Interviewer: Which surface of the target does the binder cover?

Designer: The target is a lipoprotein SmpA/OmlA domain-containing protein from Aquabacterium sp. The binder, a 63-residue minibinder, lies across a helical stretch and the neighboring loops and strands. All structures and effects on binding here come from computational prediction, not from laboratory measurement.

Interviewer: The target sequence is: MNQQGDEMKYVRVWAVLMMLCAALATTAQARMRSVPLLAPDRVVMKSMTEEGVTIAQVRKAILMGSQPFGWVVEQDNPGVMHLSYNKQDKHKAVVRVDYDATGYQLSYESSTNLYYEVGEDGAKLIHPTYNMWVRNLLARIMIPGELAPASAVKSEAIK

The starting binder is: DEEDDLDDEEDDEADFKGMSPEELMELLMRLLMQLARNGGKNKEIMEIAIEVFQRLMKKIQQQ

Computed backbone of the complex, before any changes:
């Protein structure tokens, strides 16, 4: 007679159930996609040419880093630009770029269907895709005269 | 229009993911030059440079 086997059977069933519950809870957490809104530090721009950087050169760097990569200029005033990025008419972001001869500061303006929200503690949350678009933009804004042509930014294969 | 759901393409929209090793190397050099001009003070540019470097190394190792 194996009395120990019967009692251990129920303990093993409970242990397996506890492991399954833990695994399911972990899996459920992986589906949430809300992150703190990226608010980048000011980007300081300097030229190594010793002639300095002008506000016109900073503006050109913003345009050359944005328009070839899918950003549209919504407003363009002295020292401030509003850029939008629209993914297949489903998701849109608008950013504000304040700039002068020393560099620029990018900030969030508005978005459509990116799950922007402000929590009860005042924390700003958004889908991580917004932060990715902003990071791509920051990577492309470079001092004029050292920029390569951005000939491959709009690939027809994306459609 | 079945693609372009935000949840279906976690990292597919990052410019760096589709770049060739040559494109990644050029971008990395430009990011490093920008950091050198700024004294390395921009955390976002530094983090982008690190990501580009990691993607470049991963693609080189796959060759």
């Amino acid at each position: 007679m194996n009395q120990q086997g019967d009692e251990m059977k129920y303990v093993r069933v409970w242990a397996v159930l506890m492991m399954l519950c833990a695994a399911l809870a972990t899996t459920a957490q992986a589906r949430m996609r809300s992150v703190p809104l990226l608010a980048p530090d000011r980007v300081v721009m300097k030229s190594m040419t010793e002639e300095g950087v002008t506000i016109a050169q900073v503006r050109k760097a913003i345009l050359m880093g944005s328009q070839p990569f899918g950003w549209v200029v919504e407003q363009d005033n002295p020292g401030v630009m509003h850029l939008s990025y629209n993914k297949q008419d489903k998701h849109k972001a608008v950013v504000r770029v304040d700039y002068d001869a020393t560099g620029y500061q990018l900030s969030y303006e508005s978005s459509t269907n990116l799950y922007y929200e402000v929590g009860e503690d005042g924390a700003k949350l958004i889908h991580p895709t917004y932060n990715m678009w902003v990071r791509n933009l920051l990577a492309r804004i470079m001092i004029p005269g050292e920029l390569a042509p951005a000939s491959a930014v709009k690939s027809e294969a994306i459609k | 229009d079945e693609e372009d759901d935000l949840d279906d393409e976690e990292d597919d929209e990052a410019d760096f993911k589709g770049m060739s090793p040559e494109e990644l190397m050029e971008l990395l050099m430009r990011l490093l030059m920008q950091l050198a001009r700024n004294g390395g003070k921009n955390k976002e540019i530094m983090e982008i440079a690190i990501e580009v470097f990691q993607r470049l190394m991963k693609k080189i190792q796959q060759q």

Each trial is compared with the best design so far, the parent sequence. What does Ala14Gly do, in the loop after the binder's first helix?

Designer: It is predicted to be neutral, so Ala14 stays. Alanine has no steady contact, and glycine only grazes the target's Met132 and Asn136, while binder Asp15 stops packing on Asn136.

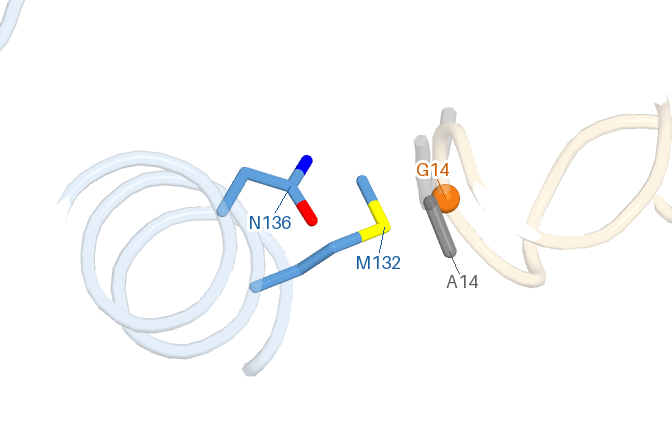
Ala14Gly near target Met132 and Asn136, with the old side chain gray, the new one orange and target residues blue. Here and below, any dashes link polar atoms that lie close in one sampled model; the text goes by what most predictions agree on, which may be fewer bonds.

Interviewer: And Ile48Phe, in the third helix?

Designer: Predicted binding is much weaker. Isoleucine packs against the target's Arg135, whereas the variant has no reliable pose. The aromatic ring may be too bulky for the site.

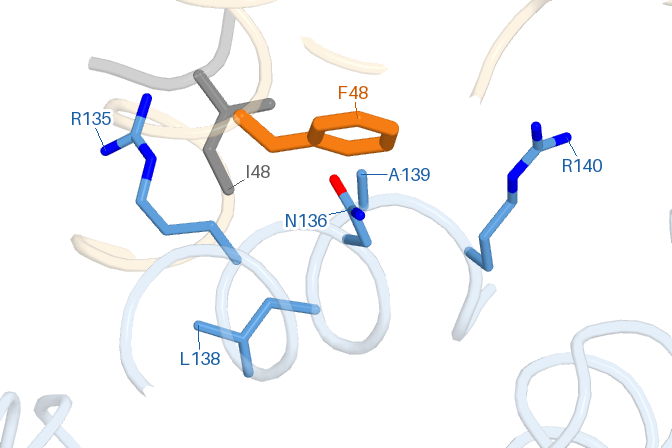
Ile48Phe laid onto the parent's pose, near target Arg135, Leu138 and Ala139.

Interviewer: What about Asp7Asn, in the first helix?

Designer: Predicted binding is unchanged. Aspartate only brushes the target's Arg33 and His127, and asparagine makes no lasting contact. The pose shifts, but this charge seems to matter little.

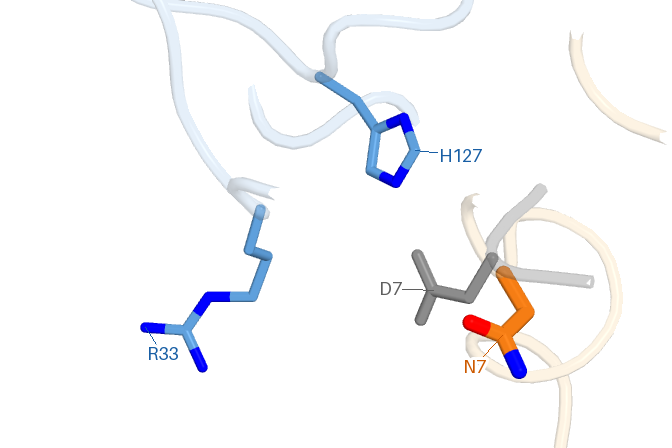
Asp7Asn beside target Arg33 and His127.

Interviewer: How does the loop swap Asp15Ser fare?

Designer: It is predicted to be strongly beneficial, and becomes the parent sequence. Aspartate packs on the target's Asn136 and forms a salt bridge with Arg140, while serine hardly touches either. However, the pose shifts and other binder residues engage: Asp8 makes a backbone hydrogen bond to target Lys87, Glu9 packs on Met132, and Asp12 hydrogen-bonds to Tyr85. Giving up the salt bridge may free the loop to settle more favorably.

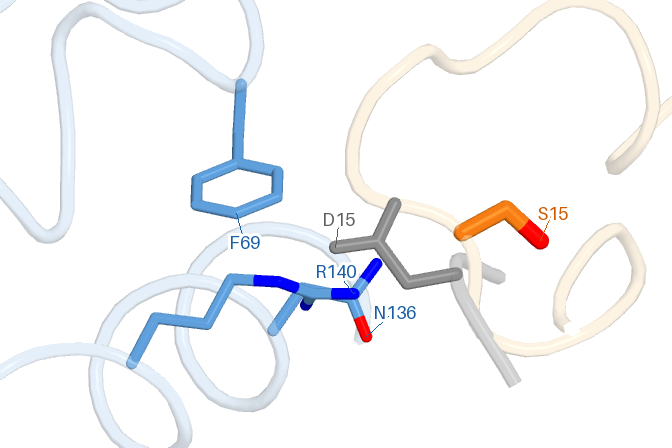
Asp15Ser with target Phe69, Asn136 and Arg140.

Interviewer: What happens with Leu27Tyr, in the second helix?

Designer: The variant is expected to be a far weaker binder. Leucine rests on the target's small Ala139, and with tyrosine no convincing pose emerges. A larger ring with a polar tip probably cannot fit that close contact.

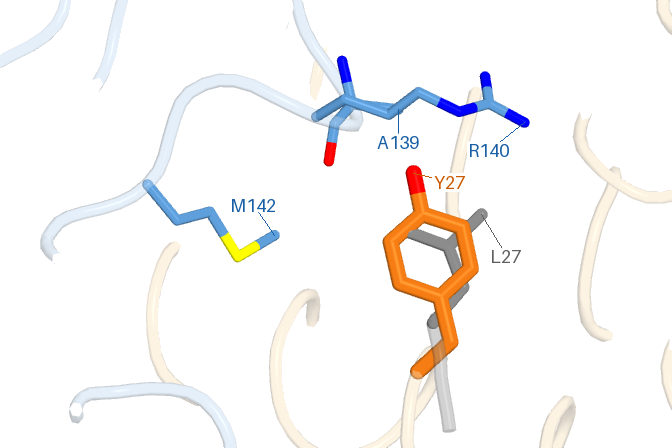
Leu27Tyr laid onto the parent's pose, near target Ala139, Arg140 and Met142.

Interviewer: And Glu3Phe, near the N-terminus?

Designer: It is predicted to be neutral and is not kept. Glutamate packs on the target's Tyr115, and phenylalanine adds His127. The pose shifts and binder Asp5 gains a hydrogen bond to target His91, but the extra contacts bring no clear advantage.

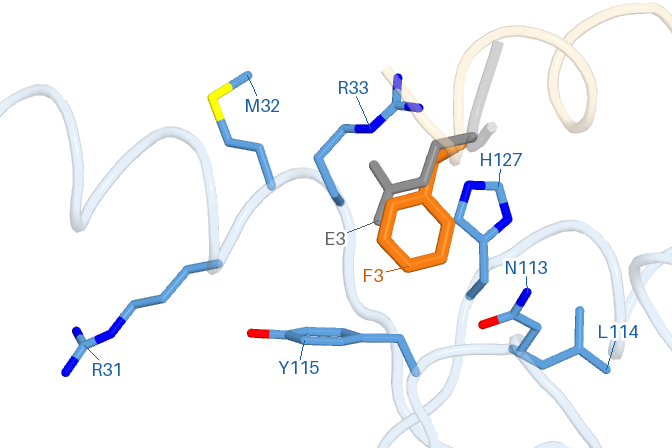
Glu3Phe near target Arg33, Tyr115 and His127.

Interviewer: What does Phe16Gln do in the loop?

Designer: Predicted binding is sharply reduced. Phenylalanine covers the target's Asn136, Ala139 and Arg140. Glutamine touches only Asn136, albeit with a hydrogen bond, and binder Ile45 loses its packing on target Leu138. New polar contacts apparently cannot replace the ring's broad nonpolar surface.

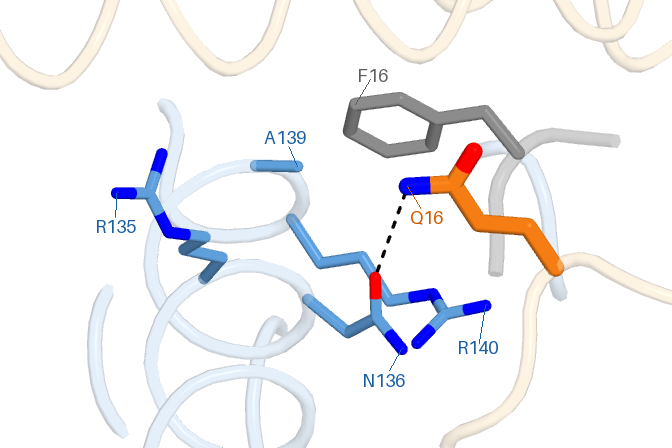
Phe16Gln with target Asn136, Ala139 and Arg140.

Interviewer: How about Gln34Glu, in the second helix?

Designer: It is inferior by the score. Glutamine skims the target's Val43, Ile141 and Met142, while glutamate packs on Met142. Binder Asp12 also loses its hold on target Tyr85 and Trp133. A charge may be unwelcome in such nonpolar surroundings.

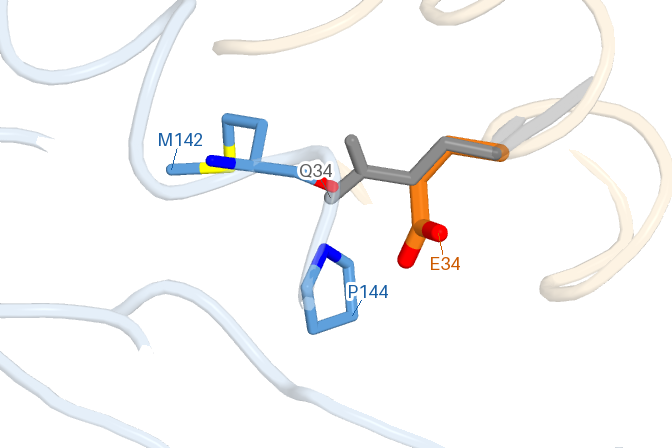
Gln34Glu near target Met142 and Pro144, with the old binder laid onto the new pose.

Interviewer: And Leu31Ala, on the same helix?

Designer: That swap is predicted to be highly deleterious. Leucine packs on the target's Ala139, whereas alanine only just reaches Met142. Binder Glu9, Asp12 and Ala14 lose packing too, suggesting that leucine's bulk helps seat the whole binder.

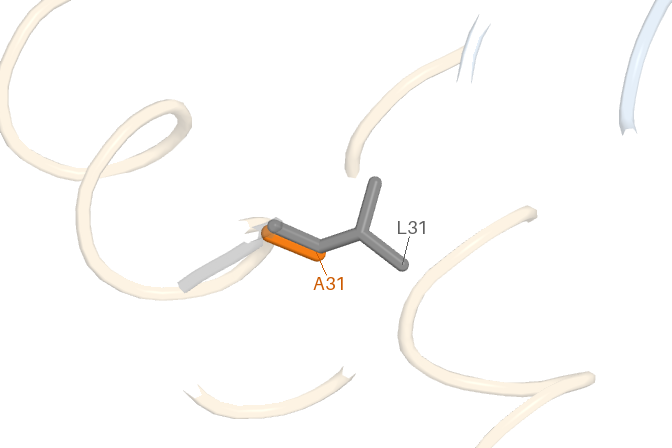
Leu31Ala with the old binder laid onto the new pose, and no target residue close enough to draw.

Interviewer: What comes of Asp4Met, in the first helix?

Designer: Predicted binding is about the same, so Asp4 remains. Neither side chain holds a contact with the target. Binder Leu6 and Asp12 lose hydrogen bonds, without evident cost.

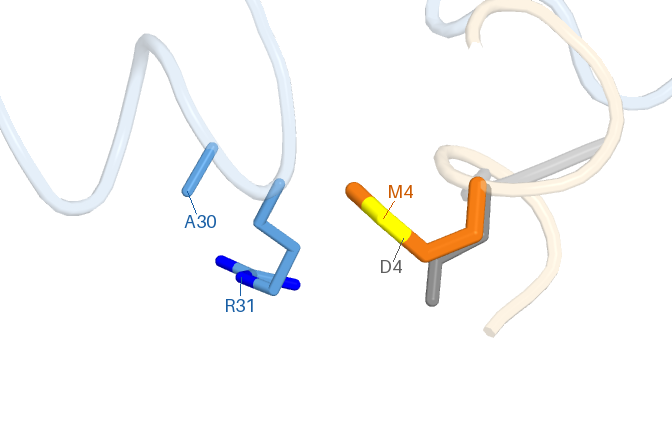
Asp4Met near target Ala30 and Arg31.

Interviewer: What about Ile48Asp?

Designer: Predicted binding is far weaker. In this parent sequence, isoleucine packs on the target's Arg135, Leu138 and Ala139, and aspartate leaves no dependable pose. Together with the phenylalanine result, this suggests the site needs a medium-sized hydrophobic side chain, despite the arginine's positive charge.

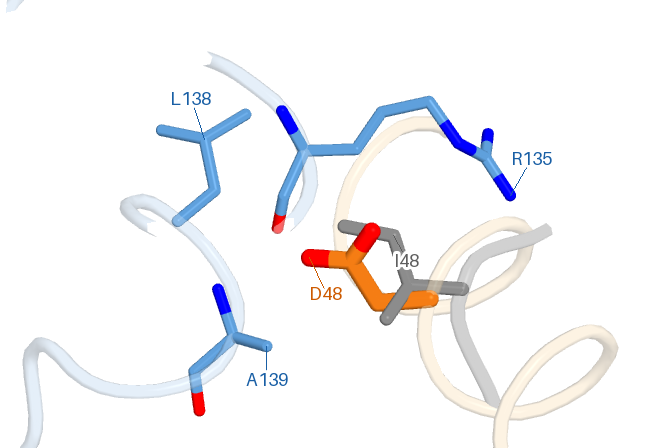
Ile48Asp laid onto the parent's pose, near target Arg135, Leu138 and Ala139.

Interviewer: And Met19Phe, in the loop before the second helix?

Designer: It is far inferior by the score. Methionine lightly touches the target's Arg140, and phenylalanine packs on it, while binder Ala14 loses its packing on Asn136. The contacts do not explain so large a drop.

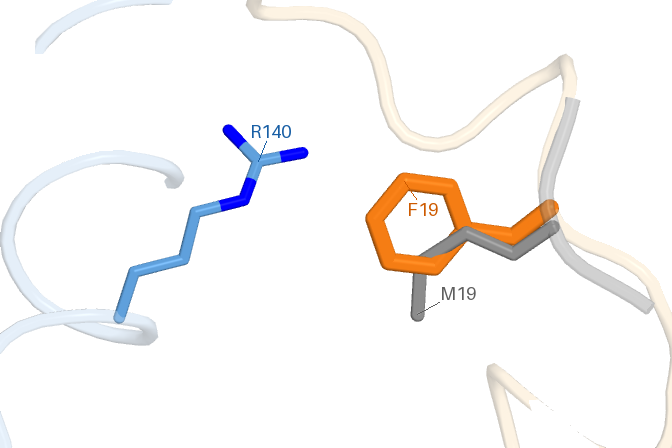
Met19Phe beside target Arg140.

Interviewer: How does Phe16Asp turn out?

Designer: The variant is expected to be a much weaker binder. The ring's packing on the target's Asn136, Ala139 and Arg140 gives way to an uncertain pose. As with glutamine, a polar side chain seems a poor substitute, even one that could pair with arginine.

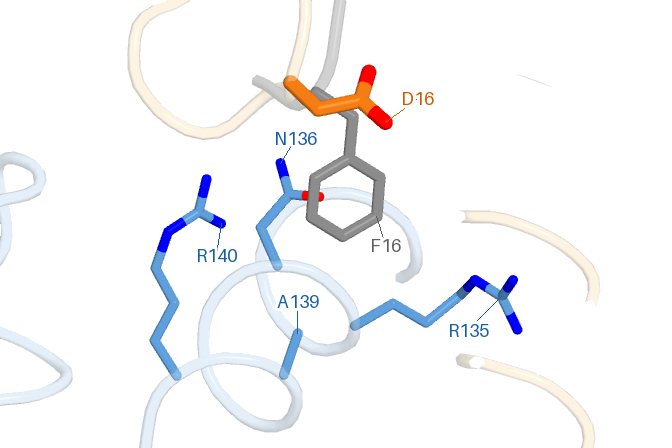
Phe16Asp laid onto the parent's pose, near target Asn136, Ala139 and Arg140.

Interviewer: What does the loop swap Asp8Glu do?

Designer: Predicted binding is reduced. Asp8 makes a backbone hydrogen bond to the target's Lys87, and glutamate has no stable contact. The charge is the same, so the longer side chain may alter the loop's local shape.

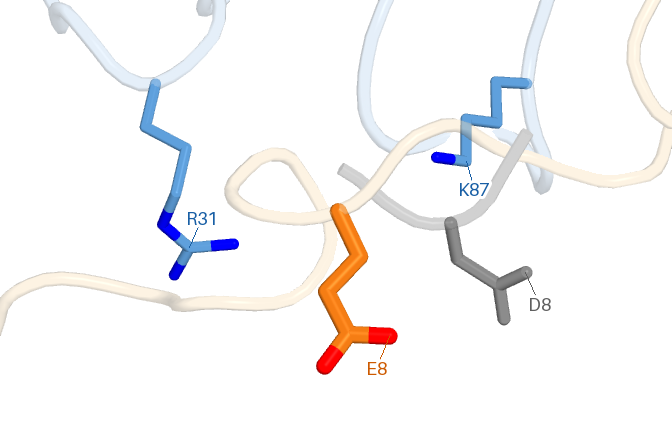
Asp8Glu near target Arg31 and Lys87.

Interviewer: And Ala14Gly, now with Ser15 beside it?

Designer: Predicted binding is improved, and this becomes the parent sequence. Here alanine packs on the target's Asn136 and makes backbone hydrogen bonds to Asn136 and Arg140. Glycine keeps only the bond to Arg140, while binder Asp5 gains one to target His91. Glycine's flexibility may suit the repositioned loop. A swap that is neutral in one sequence can matter once its neighbor changes.

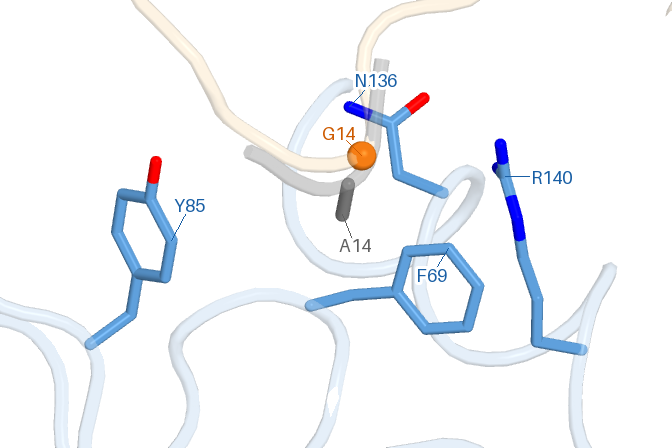
Ala14Gly with target Phe69, Tyr85, Asn136 and Arg140.

Interviewer: What about Arg30Glu, in the second helix?

Designer: It is predicted to be strongly deleterious. Arginine packs on the target's Met142, and glutamate touches both Met142 and Leu147. But the pose shifts, and binder Glu3, Asp8 and Glu9 lose contacts. Reversing the charge may be unfavorable near the target's acidic Glu146.

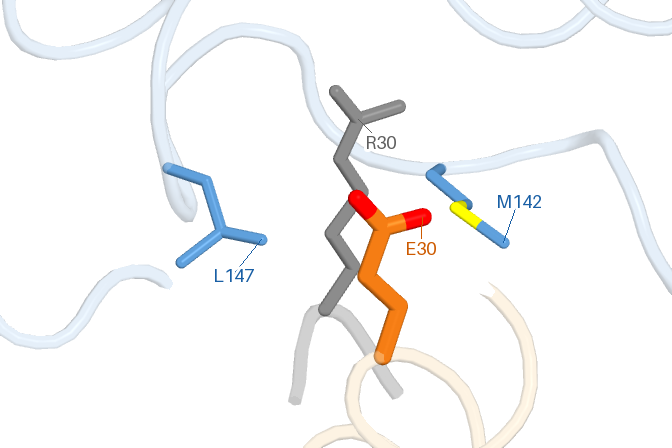
Arg30Glu with target Met142 and Leu147.

Interviewer: How does Gly14Ser compare?

Designer: Predicted binding is weaker. Serine keeps glycine's backbone bond to the target's Arg140 and adds hydrogen bonds and packing with Asn136, but binder Glu13 comes off target Phe69. Alanine and serine both engage Asn136 and both trail glycine, so this loop may now sit best with no side chain here.

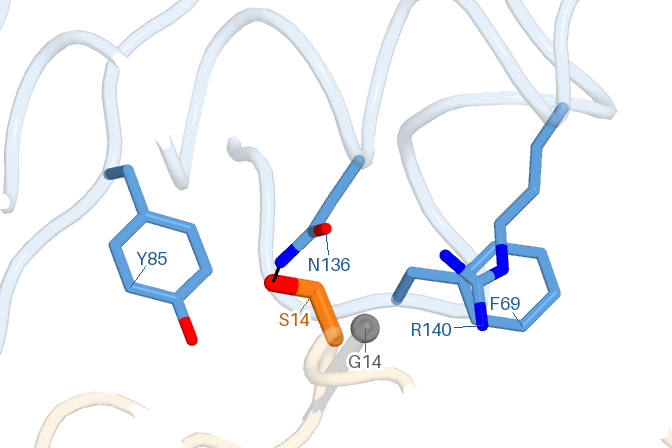
Gly14Ser with target Phe69, Tyr85, Asn136 and Arg140.

Interviewer: And Glu2Asp, at the N-terminal end?

Designer: It is predicted to be neutral, so Glu2 stays. Glutamate grazes the target's His91, while aspartate packs on Lys90 and makes a backbone hydrogen bond to His91. Added contacts at this end again make little difference.

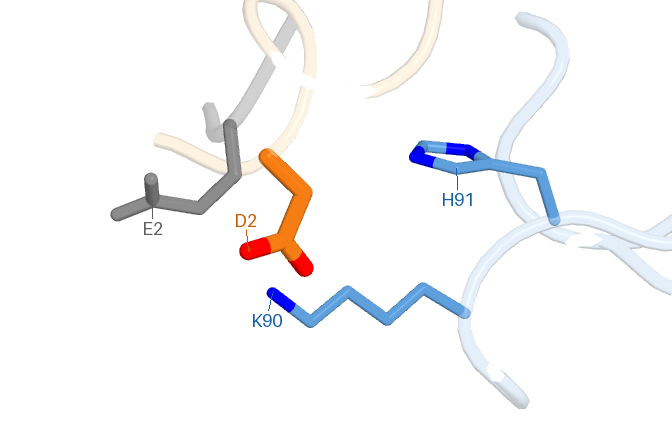
Glu2Asp with target Lys90 and His91.

Interviewer: What does Asn38Asp do, in the second helix?

Designer: Predicted binding is unchanged, and the swap is not carried forward. Asparagine hydrogen-bonds to the backbone of the target's Val44, which aspartate scarcely touches. Binder Asn42 trades its own bond with Val44 for one to the backbone of target Arg42, which may compensate.

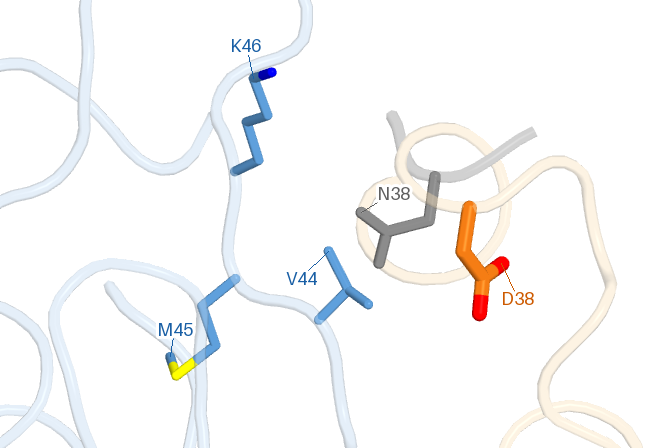
Asn38Asp near target Val44, Met45 and Lys46.

Interviewer: Which design is best overall?

Designer: The one carrying Ala14Gly/Asp15Ser. It is expected to be a much stronger binder than the start, and its interface is predicted with confidence.

Its sequence is: DEEDDLDDEEDDEGSFKGMSPEELMELLMRLLMQLARNGGKNKEIMEIAIEVFQRLMKKIQQQ

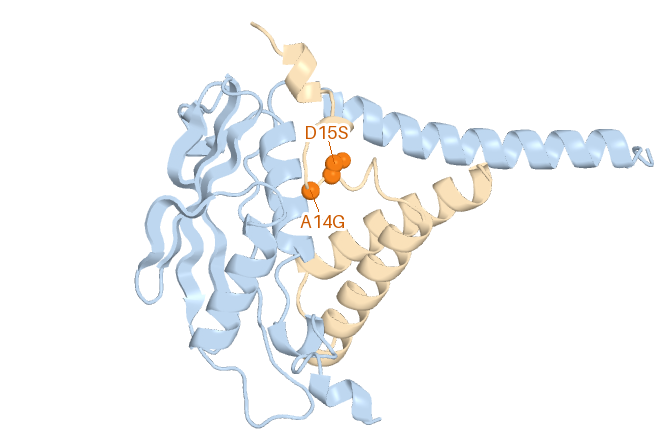
The final complex, with the target pale blue, the binder pale orange and the side chains that differ from the start as orange spheres.

Interviewer: What does this target want from a binder?

Designer: The predictions favor well-fitted hydrophobic side chains around the target's Ala139: aromatic Phe16, and aliphatic Leu27, Leu31 and Ile48. They also favor keeping the binder's Met19, Arg30 and uncharged Gln34.

In the loop, they favor small, uncharged Gly14 and Ser15, along with Asp8. In that arrangement the binder's acidic stretch reaches the target's Tyr85, Lys87, Met132 and Trp133. Salt bridges from binder Glu47 and Glu51 to target Arg135, and from Arg37 to Glu146, complete the modelled interface along with Leu6's packing, though no trial tests these.

Binder positions 2, 3, 4, 7 and 38 tolerate the swaps tried. The predictions argue against polar residues at 16, aromatic rings at 19, 27 or 48, trimming Leu31, and negative charge at 30, 34 or 48. They also caution against judging a swap by its own contacts, since both retained swaps lose direct contact with the target.